The target was ATP synthase subunit delta from Chlorobium phaeovibrioides.

Target sequence: MSSVIASRRYAYAFLSAAEAGGFLETVTGEMQMVGETLAASRDLQRALASPLINADRKTHLLEEIFAEAVGDKMMLFLRLIAHKKRAGILGGITQEFAALLDEKNGIVNAAVTSATELSDSQQKALSRSLEGYTGKKVRSAMKIDESLIGGLSVKIGDTIFDGSVRHQLQLLREKLVAVEA

Starting antibody Fv, numbered sequentially along each chain: VH: DVQLQESGPSLVKPSQTLSLTCSVTGDQKEYTRYSWIRKFPGNRLEYMGYVRLDGDTYYNPSLKSRISITRDTSKNQYYLDLNSVTTEDTATYYCANGGLAYWGQGTLVTVSA VL: DIVLTQSPATLSVTPGNSVSLSCRASQSVILLLHWYQQKSHESPRLLIKYIKQSVSGIPSRFSGSGSGTDFTLSINSVETEDFGMYFCQQSFLGLKTFGGGTKLEIK

Predicted complex (target, then binder):
């Protein structure tokens, strides 16, 4: 089983349990903090992925970092992940949990790369156009890459849209209408 | 915020059991582990062990034959028992949460005939 | 056991000057290195957690750095209330251990 598939299955199971048990809001913040802690420490990521560190020691490591920062439900989940020898994909689990929440909330993430910095009005216009295209709320992450020809690249999921913002968004709308027909 | 306070005898005779209580009050967030630490004359700190709320324990291997850490969750109290003490067990004893962020005031226990 | 070696054992400083205290671990402690201050007749006070994370209520003149086995606590512009003992502490393996301490005293 690929690590992406395993990460999604663990994230889905935990999200489902949190919804059913009424603790989703609490563990949403805690999952984000776990992900941020992992992203900030390459040494922690390596320790959790290492086959030389057994499940009991990984459990103790997770407890030392998180037991007093998260509640009982989250800590139980972290112990389960370590016990199942999946501590190495914990970063992926946090990412898939966030993605599942965005799907639940109707939020689409767009990676926007532009040749030059977009003005505030340009960013708002892009956001409005992407929301029109997707039919959902859009969260945009901006990056500048001066090597772009034509000014803008937008990535949504696996789909990449290059070129002029106005022209490319018109083409995306035409594709969306054709698919629904 | 959480508050911790140690209580128990300040003088214990050699070969007896040293027994201390940690009383925990304050903040509604429950910590999952509570620890005992001692400081010897000469400023050396030694971690003694912890107990989890579920009753699971960890003990410093150097103390494992003599130490017991227990809890009463209904009273929010945690107990240290150290058997067969000698004068080398004379120290200031602290309780703390599992992450060692909050410490009691400490209680000096002298082991003397 | 992971041994933490602190140096120097005693550090004399004039208030207003800055100092650095060293902690060396016998093996990597990953992220699990913390710093404590203990003044006479007080319990230890957590200053810095996870190598360099600030702790609420601790003056910003205290900071931590390091990685692997070498760690430093820095105090910018030492104040008279800062004099006392400083300990590093690791939690990576089951047994938590403390360094032998550095005494910070007025010059």
């Amino acid at each position: 089983m690929s690590s992406v598939i395993a990460s999604r299955r663990y994230a889905y199971a935990f999200l489902s349990a949190a919804e059913a048990g009424g603790f989703l809001e609490t563990v949403t913040g805690e999952m984000q903090m776990v992900g941020e802690t992992l992203a900030a420490s390459r040494d922690l990521q390596r320790a959790l992925a290492s086959p030389l560190i057994n499940a009991d020691r990984k459990t103790h490591l997770l407890e030392e970092i998180f037991a007093e920062a998260v509640g009982d439900k989250m800590m139980l989940f972290l112990r389960l992940i370590a016990h199942k020898k999946r501590a190495g994909i914990l970063g992926g689990i946090t990412q898939e949990f966030a993605a599942l929440l965005d799907e639940k909330n109707g939020i689409v993430n767009a990676a926007v790369t532009s040749a030059t910095e977009l003005s505030d009005s340009q960013q708002k216009a892009l956001s409005r156009s992407l929301e029109g295209y997707t039919g959902k709320k859009v969260r945009s992450a901006m990056k500048i890459d001066e090597s772009l020809i034509g000014g803008l690249s937008v990535k949504i999921g696996d789909t990449i849209f290059d070129g002029s913002v106005r022209h490319q968004l018109q083409l995306l709308r035409e594709k969306l209408v054709a698919v629904e027909a | 915020d959480v508050q911790l306070q140690e209580s128990g005898p300040s003088l214990v005779k050699p070969s007896q059991t040293l027994s201390l209580t940690c009383s925990v009050t304050g903040d509604q967030k429950e910590y999952t582990r509570y620890s005992w630490i001692r400081k010897f004359p000469g400023n050396r700190l030694e971690y003694m062990g912890y107990v989890r709320l579920d009753g699971d324990t960890y003990y410093n291997p150097s103390l494992k034959s003599r130490i017991s850490i227990t809890r009463d969750t209904s009273k929010n109290q945690y107990y240290l028992d150290l058997n067969s003490v000698t004068t080398e067990d004379t120290a200031t004893y602290y309780c703390a949460n599992g992450g060692l962020a909050y410490w009691g005031q400490g209680t000096l226990v002298t082991v003397s005939a | 056991d992971i041994v933490l070696t602190q140096s120097p054992a005693t550090l004399s400083v004039t208030p207003g000057n800055s100092v650095s205290l060293s902690c060396r671990a016998s093996q990597s402690v990953i992220l699990l290195l913390h710093w404590y201050q203990q003044k006479s007749h007080e319990s230890p006070r957590l200053l810095i957690k996870y190598i360099k994370q600030s702790v609420s209520g601790i003056p910003s003149r205290f900071s931590g750095s390091g990685s692997g086995t070498d760690f430093t606590l820095s105090i910018n512009s030492v104040e008279t209330e800062d004099f006392g003992m400083y300990f590093c502490q690791q939690s990576f393996l089951g047994l938590k251990t403390f360094g032998g301490g550095t005494k910070l005293e007025i010059k």

All structures and binding outcomes here were predicted by computer, not measured.

## Light-chain Y50W

Light-chain Y50W left predicted binding essentially unchanged, so the starting design remained the baseline. Tyr50, in CDR-L2, had rested against target Ile65 and hydrogen-bonded to the backbone of Glu64 and Ile65. Tryptophan kept the packing without those bonds, which suggested that they contributed little.

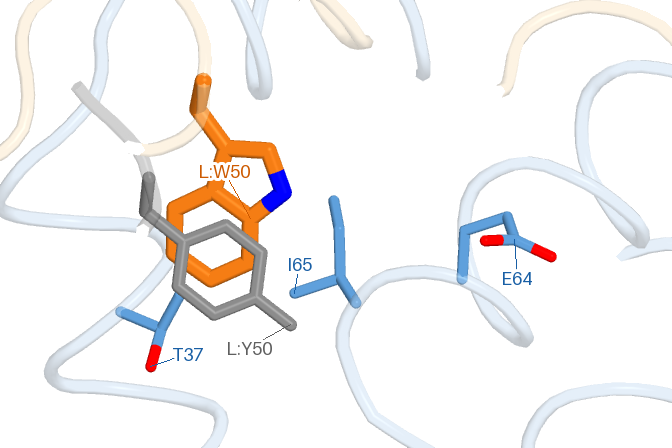
Light-chain Y50W, with the old side chain in gray, the new one in orange, and target Thr37, Glu64 and Ile65 in blue. The close-ups each come from a single predicted structure, whose polar contacts are dashed; some don't hold up in repeat predictions, and the text doesn't count them.

## Light-chain G94R

The light-chain G94R mutant scored above the baseline and replaced it. Gly94, in CDR-L3, had only grazed target His60, whereas arginine lay against it. Light-chain Phe92 also gained a backbone hydrogen bond to His60 and light-chain Leu31 reached target Leu44, although light-chain Leu32 lost target Glu64. Fuller engagement of His60 probably accounted for the gain.

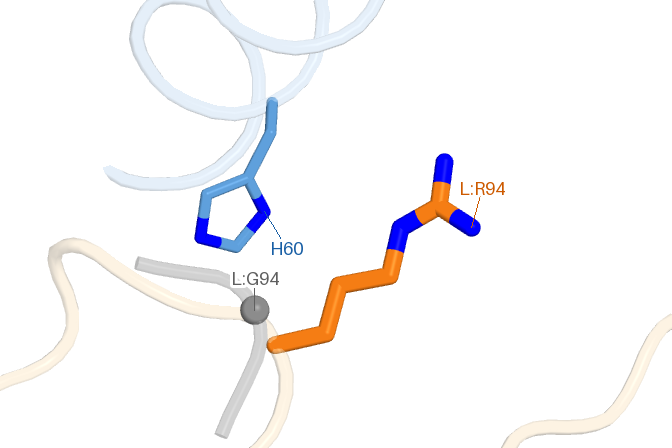
Light-chain G94R beside target His60.

## Light-chain K96N

Light-chain K96N was predicted to weaken binding greatly. Lys96, in CDR-L3, had formed a salt bridge with target Glu64, and the mutant could not be placed reliably on the target. Asparagine, shorter and uncharged, presumably could not replace that pairing.

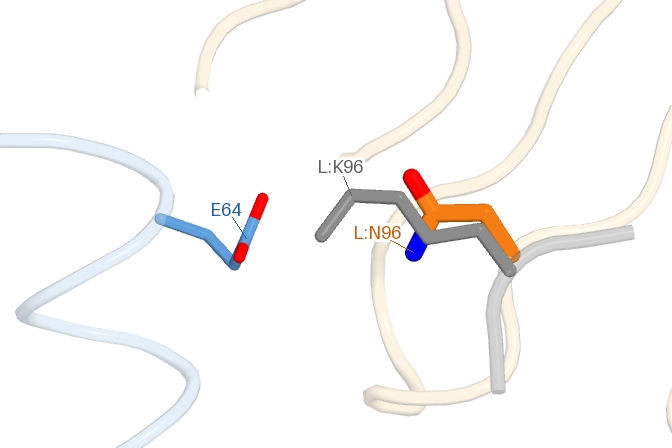
Light-chain K96N with target Glu64.

## Light-chain L31W

Light-chain L31W came out behind in the prediction. Leu31, in CDR-L1, had touched target Leu44. Tryptophan added Ser41, Asp43 and Ile65, with a hydrogen bond to Ser41, and light-chain Leu93 gained contacts too. However, light-chain Ile30, Leu32 and Tyr50 lost their packing against target Ala47, Leu61 and Ile65, respectively. The bulky indole seemed to fit at its neighbours' expense.

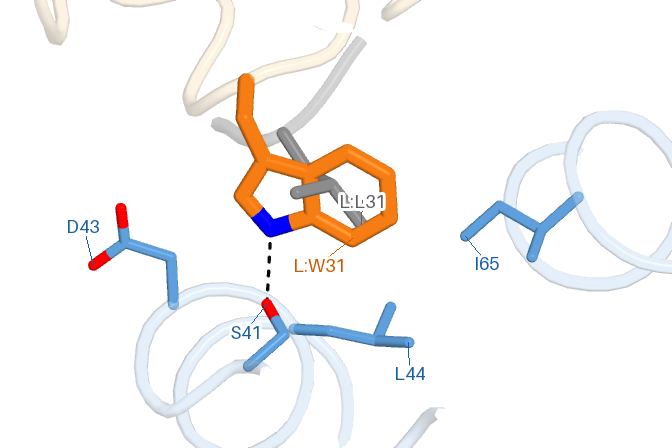
Light-chain L31W among target Ser41, Asp43, Leu44 and Ile65.

## Heavy-chain R33K

With heavy-chain R33K, predicted binding was sharply reduced. Arg33, in CDR-H1, had also made a salt bridge to target Glu64, and lysine gave no dependable complex despite keeping the charge. The site probably required arginine's reach or the hydrogen-bonding geometry of its guanidinium group.

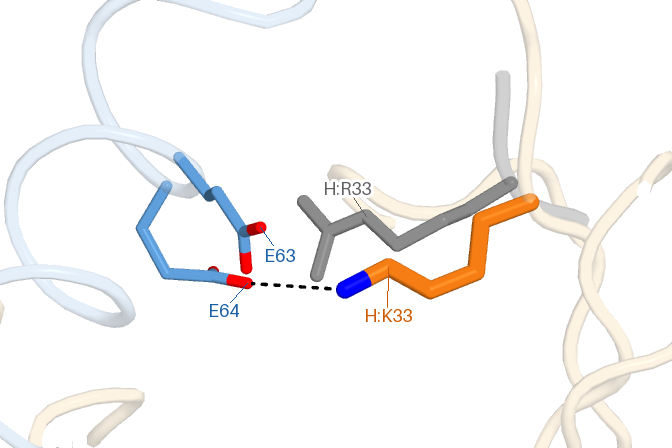
Heavy-chain R33K with target Glu63 and Glu64.

## Heavy-chain G99N

Heavy-chain G99N scored about level with the baseline and was not kept. Gly99, in CDR-H3, had been in marginal contact with target Glu68. Asparagine merely brushed Glu64 and Glu68, while heavy-chain Asn97 lost its hydrogen bond to the latter. The added amide apparently found no useful partner.

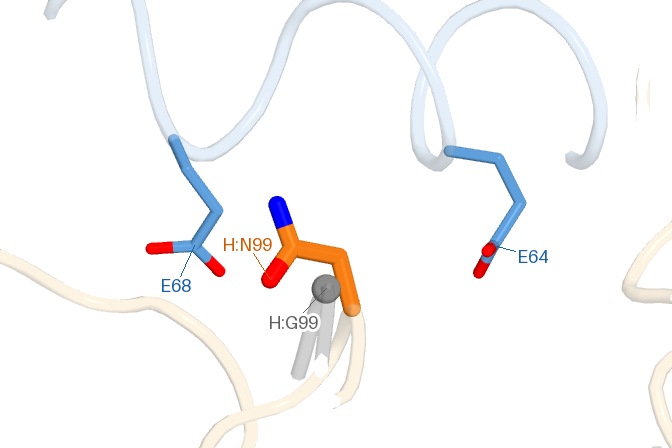
Heavy-chain G99N near target Glu64 and Glu68.

## Heavy-chain N97D/G98L, light-chain I30S/F92M

The mutant combining heavy-chain N97D/G98L with light-chain I30S/F92M scored far below the baseline and had no convincing bound arrangement. Asn97 and the Gly98 backbone had hydrogen-bonded to target Glu68, while Ile30 had covered target Asp43 and Ala47, and Phe92 target Leu61. An acid beside Glu68 and diminished hydrophobic packing were both plausible liabilities, but no swap could be singled out.

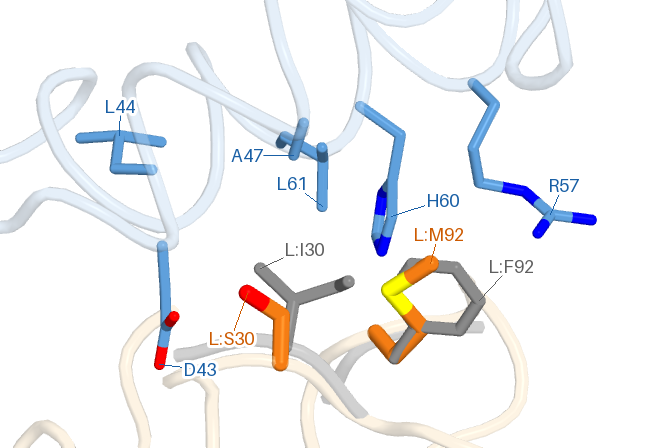
Light-chain I30S/F92M laid onto the earlier design's pose, with target Asp43, Leu44, Ala47, Arg57, His60 and Leu61.

## Light-chain S91T

The light-chain S91T mutant was predicted to bind more weakly. At this CDR-L3 position, both residues sat against target Glu64 and made a backbone hydrogen bond to His60, and light-chain Leu93 even gained such a bond. The contacts did not explain the decline.

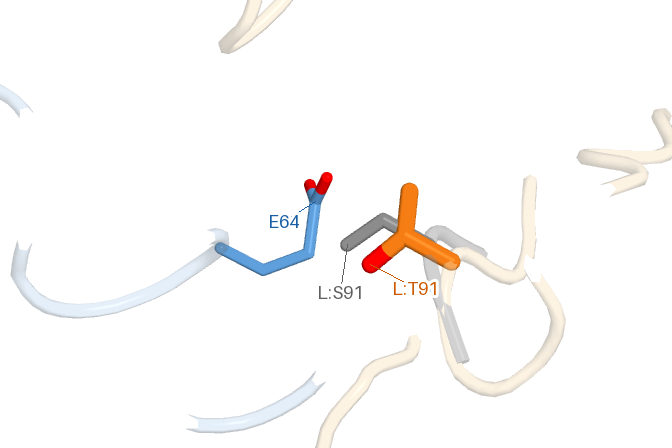
Light-chain S91T beside target Glu64.

## Heavy-chain Y31N/R33G, light-chain I30L/Y50I

Heavy-chain Y31N/R33G together with light-chain I30L/Y50I came out far behind in the prediction, leaving the binding mode uncertain. Tyr31 had contacted target Glu68, Ile30 target Asp43 and Ala47, and Tyr50 target Glu64 and Ile65. Given the R33K result, removing the Arg33 salt bridge may have been enough, though the other swaps could have contributed.

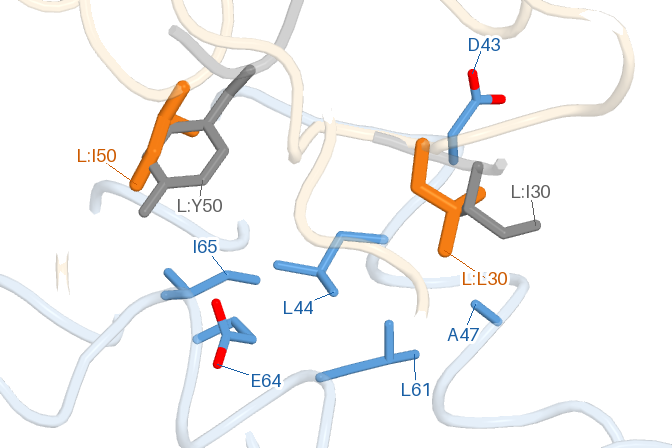
Light-chain I30L/Y50I with target Asp43, Leu44, Ala47, Leu61, Glu64 and Ile65.

## Heavy-chain T32V, light-chain Y50W/F92I/L93Q

Predicted binding was about unchanged by heavy-chain T32V with light-chain Y50W/F92I/L93Q, and the baseline stood. Val32 and Gln93 stayed peripheral, like their predecessors, and Trp50 again kept only its packing against target Ile65. Ile92 met target Arg57 in place of Leu61 and His60, while light-chain Leu32 regained target Glu64. The swaps may have been individually mild or may have offset one another.

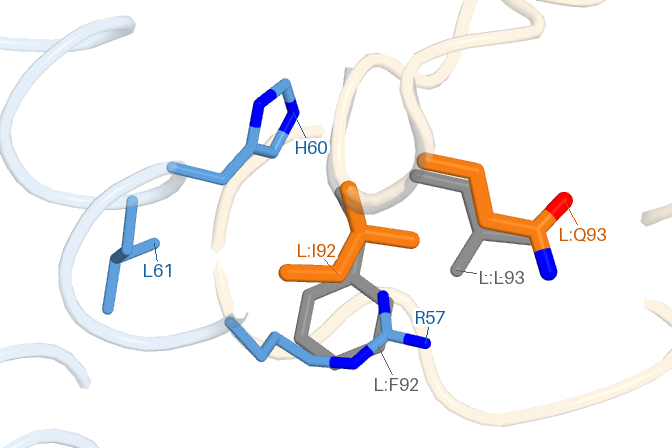
Light-chain F92I/L93Q near target Arg57, His60 and Leu61.

## Light-chain I30F

Light-chain I30F was predicted to strengthen binding greatly, and this mutant, which retained G94R, became the baseline. In CDR-L1, Ile30 had touched target Asp43 and Ala47, whereas phenylalanine spanned Arg46, Ala47 and Ile53. A broad ring probably suited the nonpolar surface offered by alanine, isoleucine and the arginine stalk.

The heavy-chain contacts shifted as well: Lys29 hydrogen-bonded to the target Glu68 backbone, and the Glu30 backbone to target Asp72, which brought like charges close. Heavy-chain Tyr31 and light-chain Leu32 lost their packing against target Glu68 and Ile65, respectively.

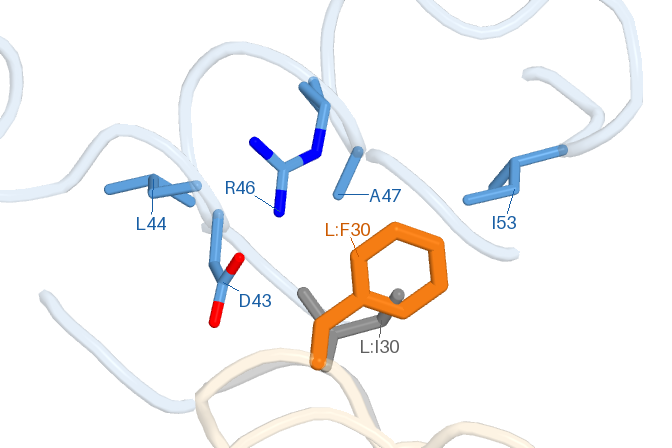
Light-chain I30F among target Asp43, Leu44, Arg46, Ala47 and Ile53.

## Heavy-chain T32P

Heavy-chain T32P scored far below the new baseline. Thr32, in CDR-H1, had leaned on target Glu68, and proline added Ala67. However, heavy-chain Lys29 lost a hydrogen bond to the target Val70 backbone, and heavy-chain Glu30 parted from target Asp72. Proline's constrained backbone may have reshaped the loop at a cost that nothing in this mutant repaid.

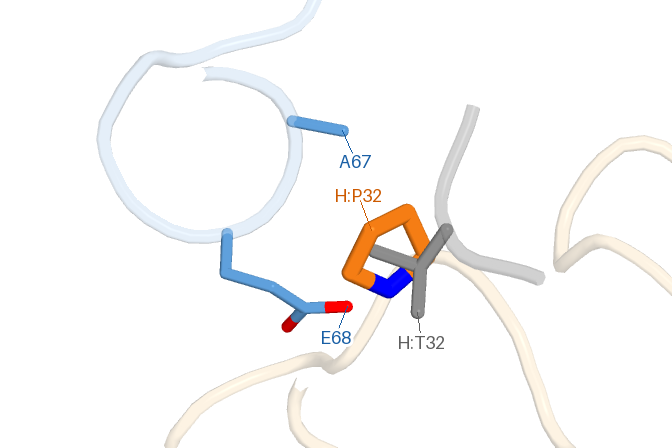
Heavy-chain T32P beside target Ala67 and Glu68.

## Light-chain F92I

On its own, light-chain F92I greatly reduced predicted binding. In this baseline Phe92 lay against target Ile53 and Leu61. Isoleucine lost both, keeping only the backbone bond to His60, and hydrogen bonds from heavy-chain Lys29 and Glu30 also disappeared. The swap had been tolerated earlier, perhaps because its companion swaps compensated, or because the ring mattered more once it shared target Ile53 with light-chain Phe30.

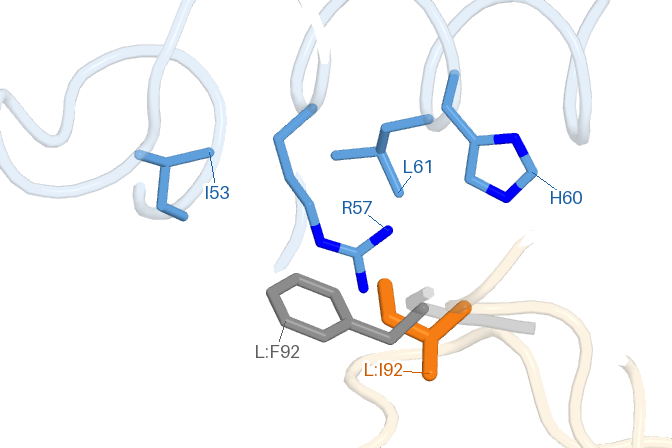
Light-chain F92I with target Ile53, Arg57, His60 and Leu61.

## Heavy-chain R33D

The heavy-chain R33D mutant was predicted to bind far more weakly. Arg33 had paired with target Glu64 and hydrogen-bonded to His60, and no trustworthy complex emerged without it. Aspartate lacked arginine's reach and probably added repulsion from the target's glutamates.

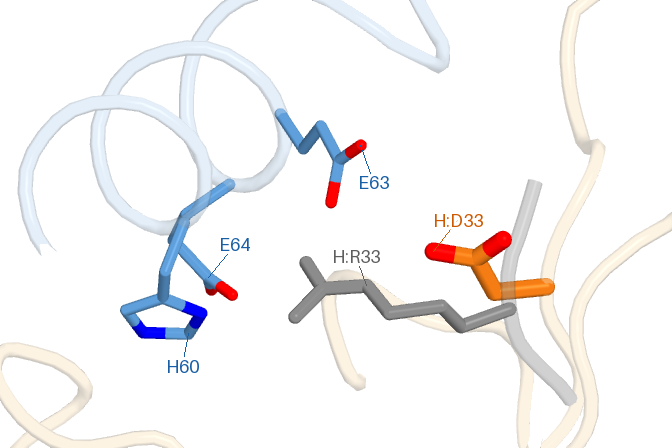
Heavy-chain R33D laid onto the earlier design's pose, with target His60, Glu63 and Glu64.

## Light-chain L32R

Light-chain L32R fell far behind in the prediction. Leu32, in CDR-L1, had nestled against target Leu61 and Glu64, and the mutant had no well-defined position on the target. Despite the nearby acid, a long, charged side chain was probably hard to accommodate against Leu61.

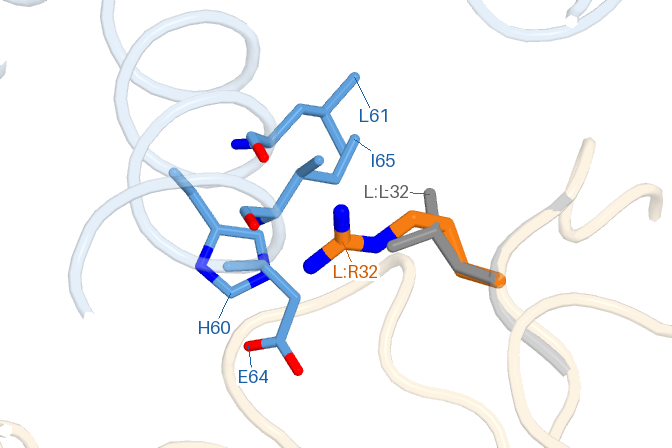
Light-chain L32R laid onto the earlier design's pose, with target His60, Leu61, Glu64 and Ile65.

## Heavy-chain T32P/G99T, light-chain L31M/F92Y

Heavy-chain T32P/G99T with light-chain L31M/F92Y improved predicted binding and became the baseline. Thr99 kept the backbone hydrogen bond that glycine now made to target Glu68, adding a side-chain bond and packing. Flexible Met31 retained target Asp43 and Leu44 and extended to Ile65. Tyr92 preserved the ring contacts with target Ile53 and Leu61, and traded the backbone bond to His60 for packing and a hydrogen bond with Arg57.

Pro32 again reached target Ala67, and the bonds to Val70 and Asp72 were again lost, although heavy-chain Tyr31 returned to target Glu68. The accompanying swaps apparently offset or accommodated a proline that had been costly alone, but their separate contributions were unresolved.

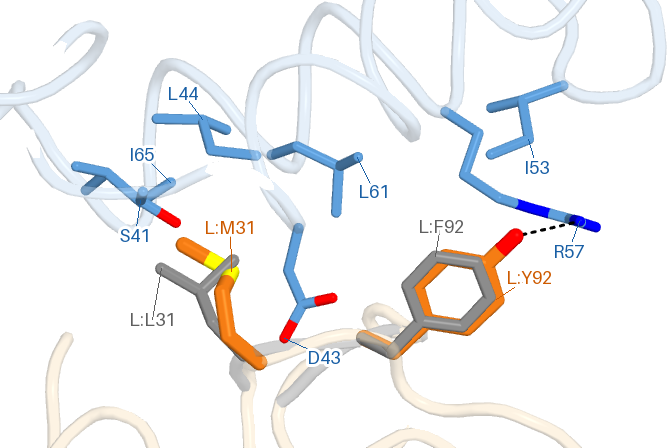
Light-chain L31M/F92Y with target Asp43, Leu44, Ile53, Arg57, Leu61 and Ile65.

## What the predictions favored

The best design carried heavy-chain T32P/G99T and light-chain I30F/L31M/F92Y/G94R. It had a confidently modelled interface and was predicted to bind far more tightly than the start.

Final sequence: VH: DVQLQESGPSLVKPSQTLSLTCSVTGDQKEYPRYSWIRKFPGNRLEYMGYVRLDGDTYYNPSLKSRISITRDTSKNQYYLDLNSVTTEDTATYYCANGTLAYWGQGTLVTVSA VL: DIVLTQSPATLSVTPGNSVSLSCRASQSVFMLLHWYQQKSHESPRLLIKYIKQSVSGIPSRFSGSGSGTDFTLSINSVETEDFGMYFCQQSYLRLKTFGGGTKLEIK

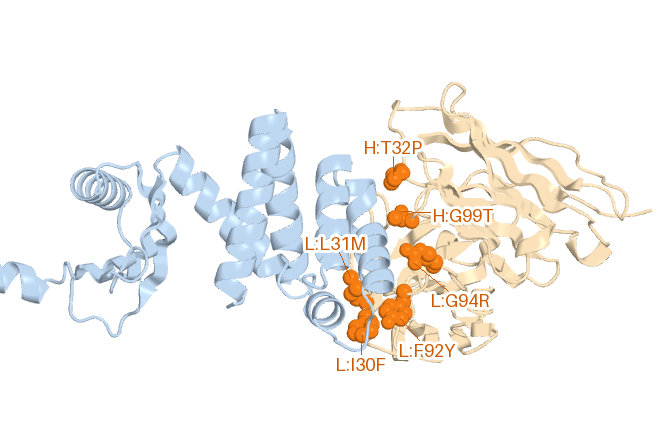
The whole final complex, with the target in pale blue, the binder in pale orange and the side chains that differ from the start as orange spheres.

The predictions favored positive charge around target Glu64, supplied by heavy-chain Arg33 and light-chain Lys96. Heavy-chain Arg52 paired with target Glu63 but was never varied. Target Glu68 was met by neutral hydrogen-bond donors, heavy-chain Asn97 and Thr99. Arginine was preferred to glycine at light-chain position 94, where it covered target His60 and, in the final complex, formed a salt bridge with Asp56.

On the nonpolar surface of target Ala47, Ile53 and Leu61, the predictions favored aromatic rings at light-chain positions 30 and 92 and leucine at 32. Leucine or methionine suited light-chain position 31, beside target Leu44.

The predictions argued against replacing heavy-chain Arg33, even with lysine, or introducing heavy-chain Pro32 alone. Among light-chain positions, they disfavored losing the charge at 96, adding one at 32, placing tryptophan at 31 or threonine at 91, and removing the ring at 92 once Phe30 was present.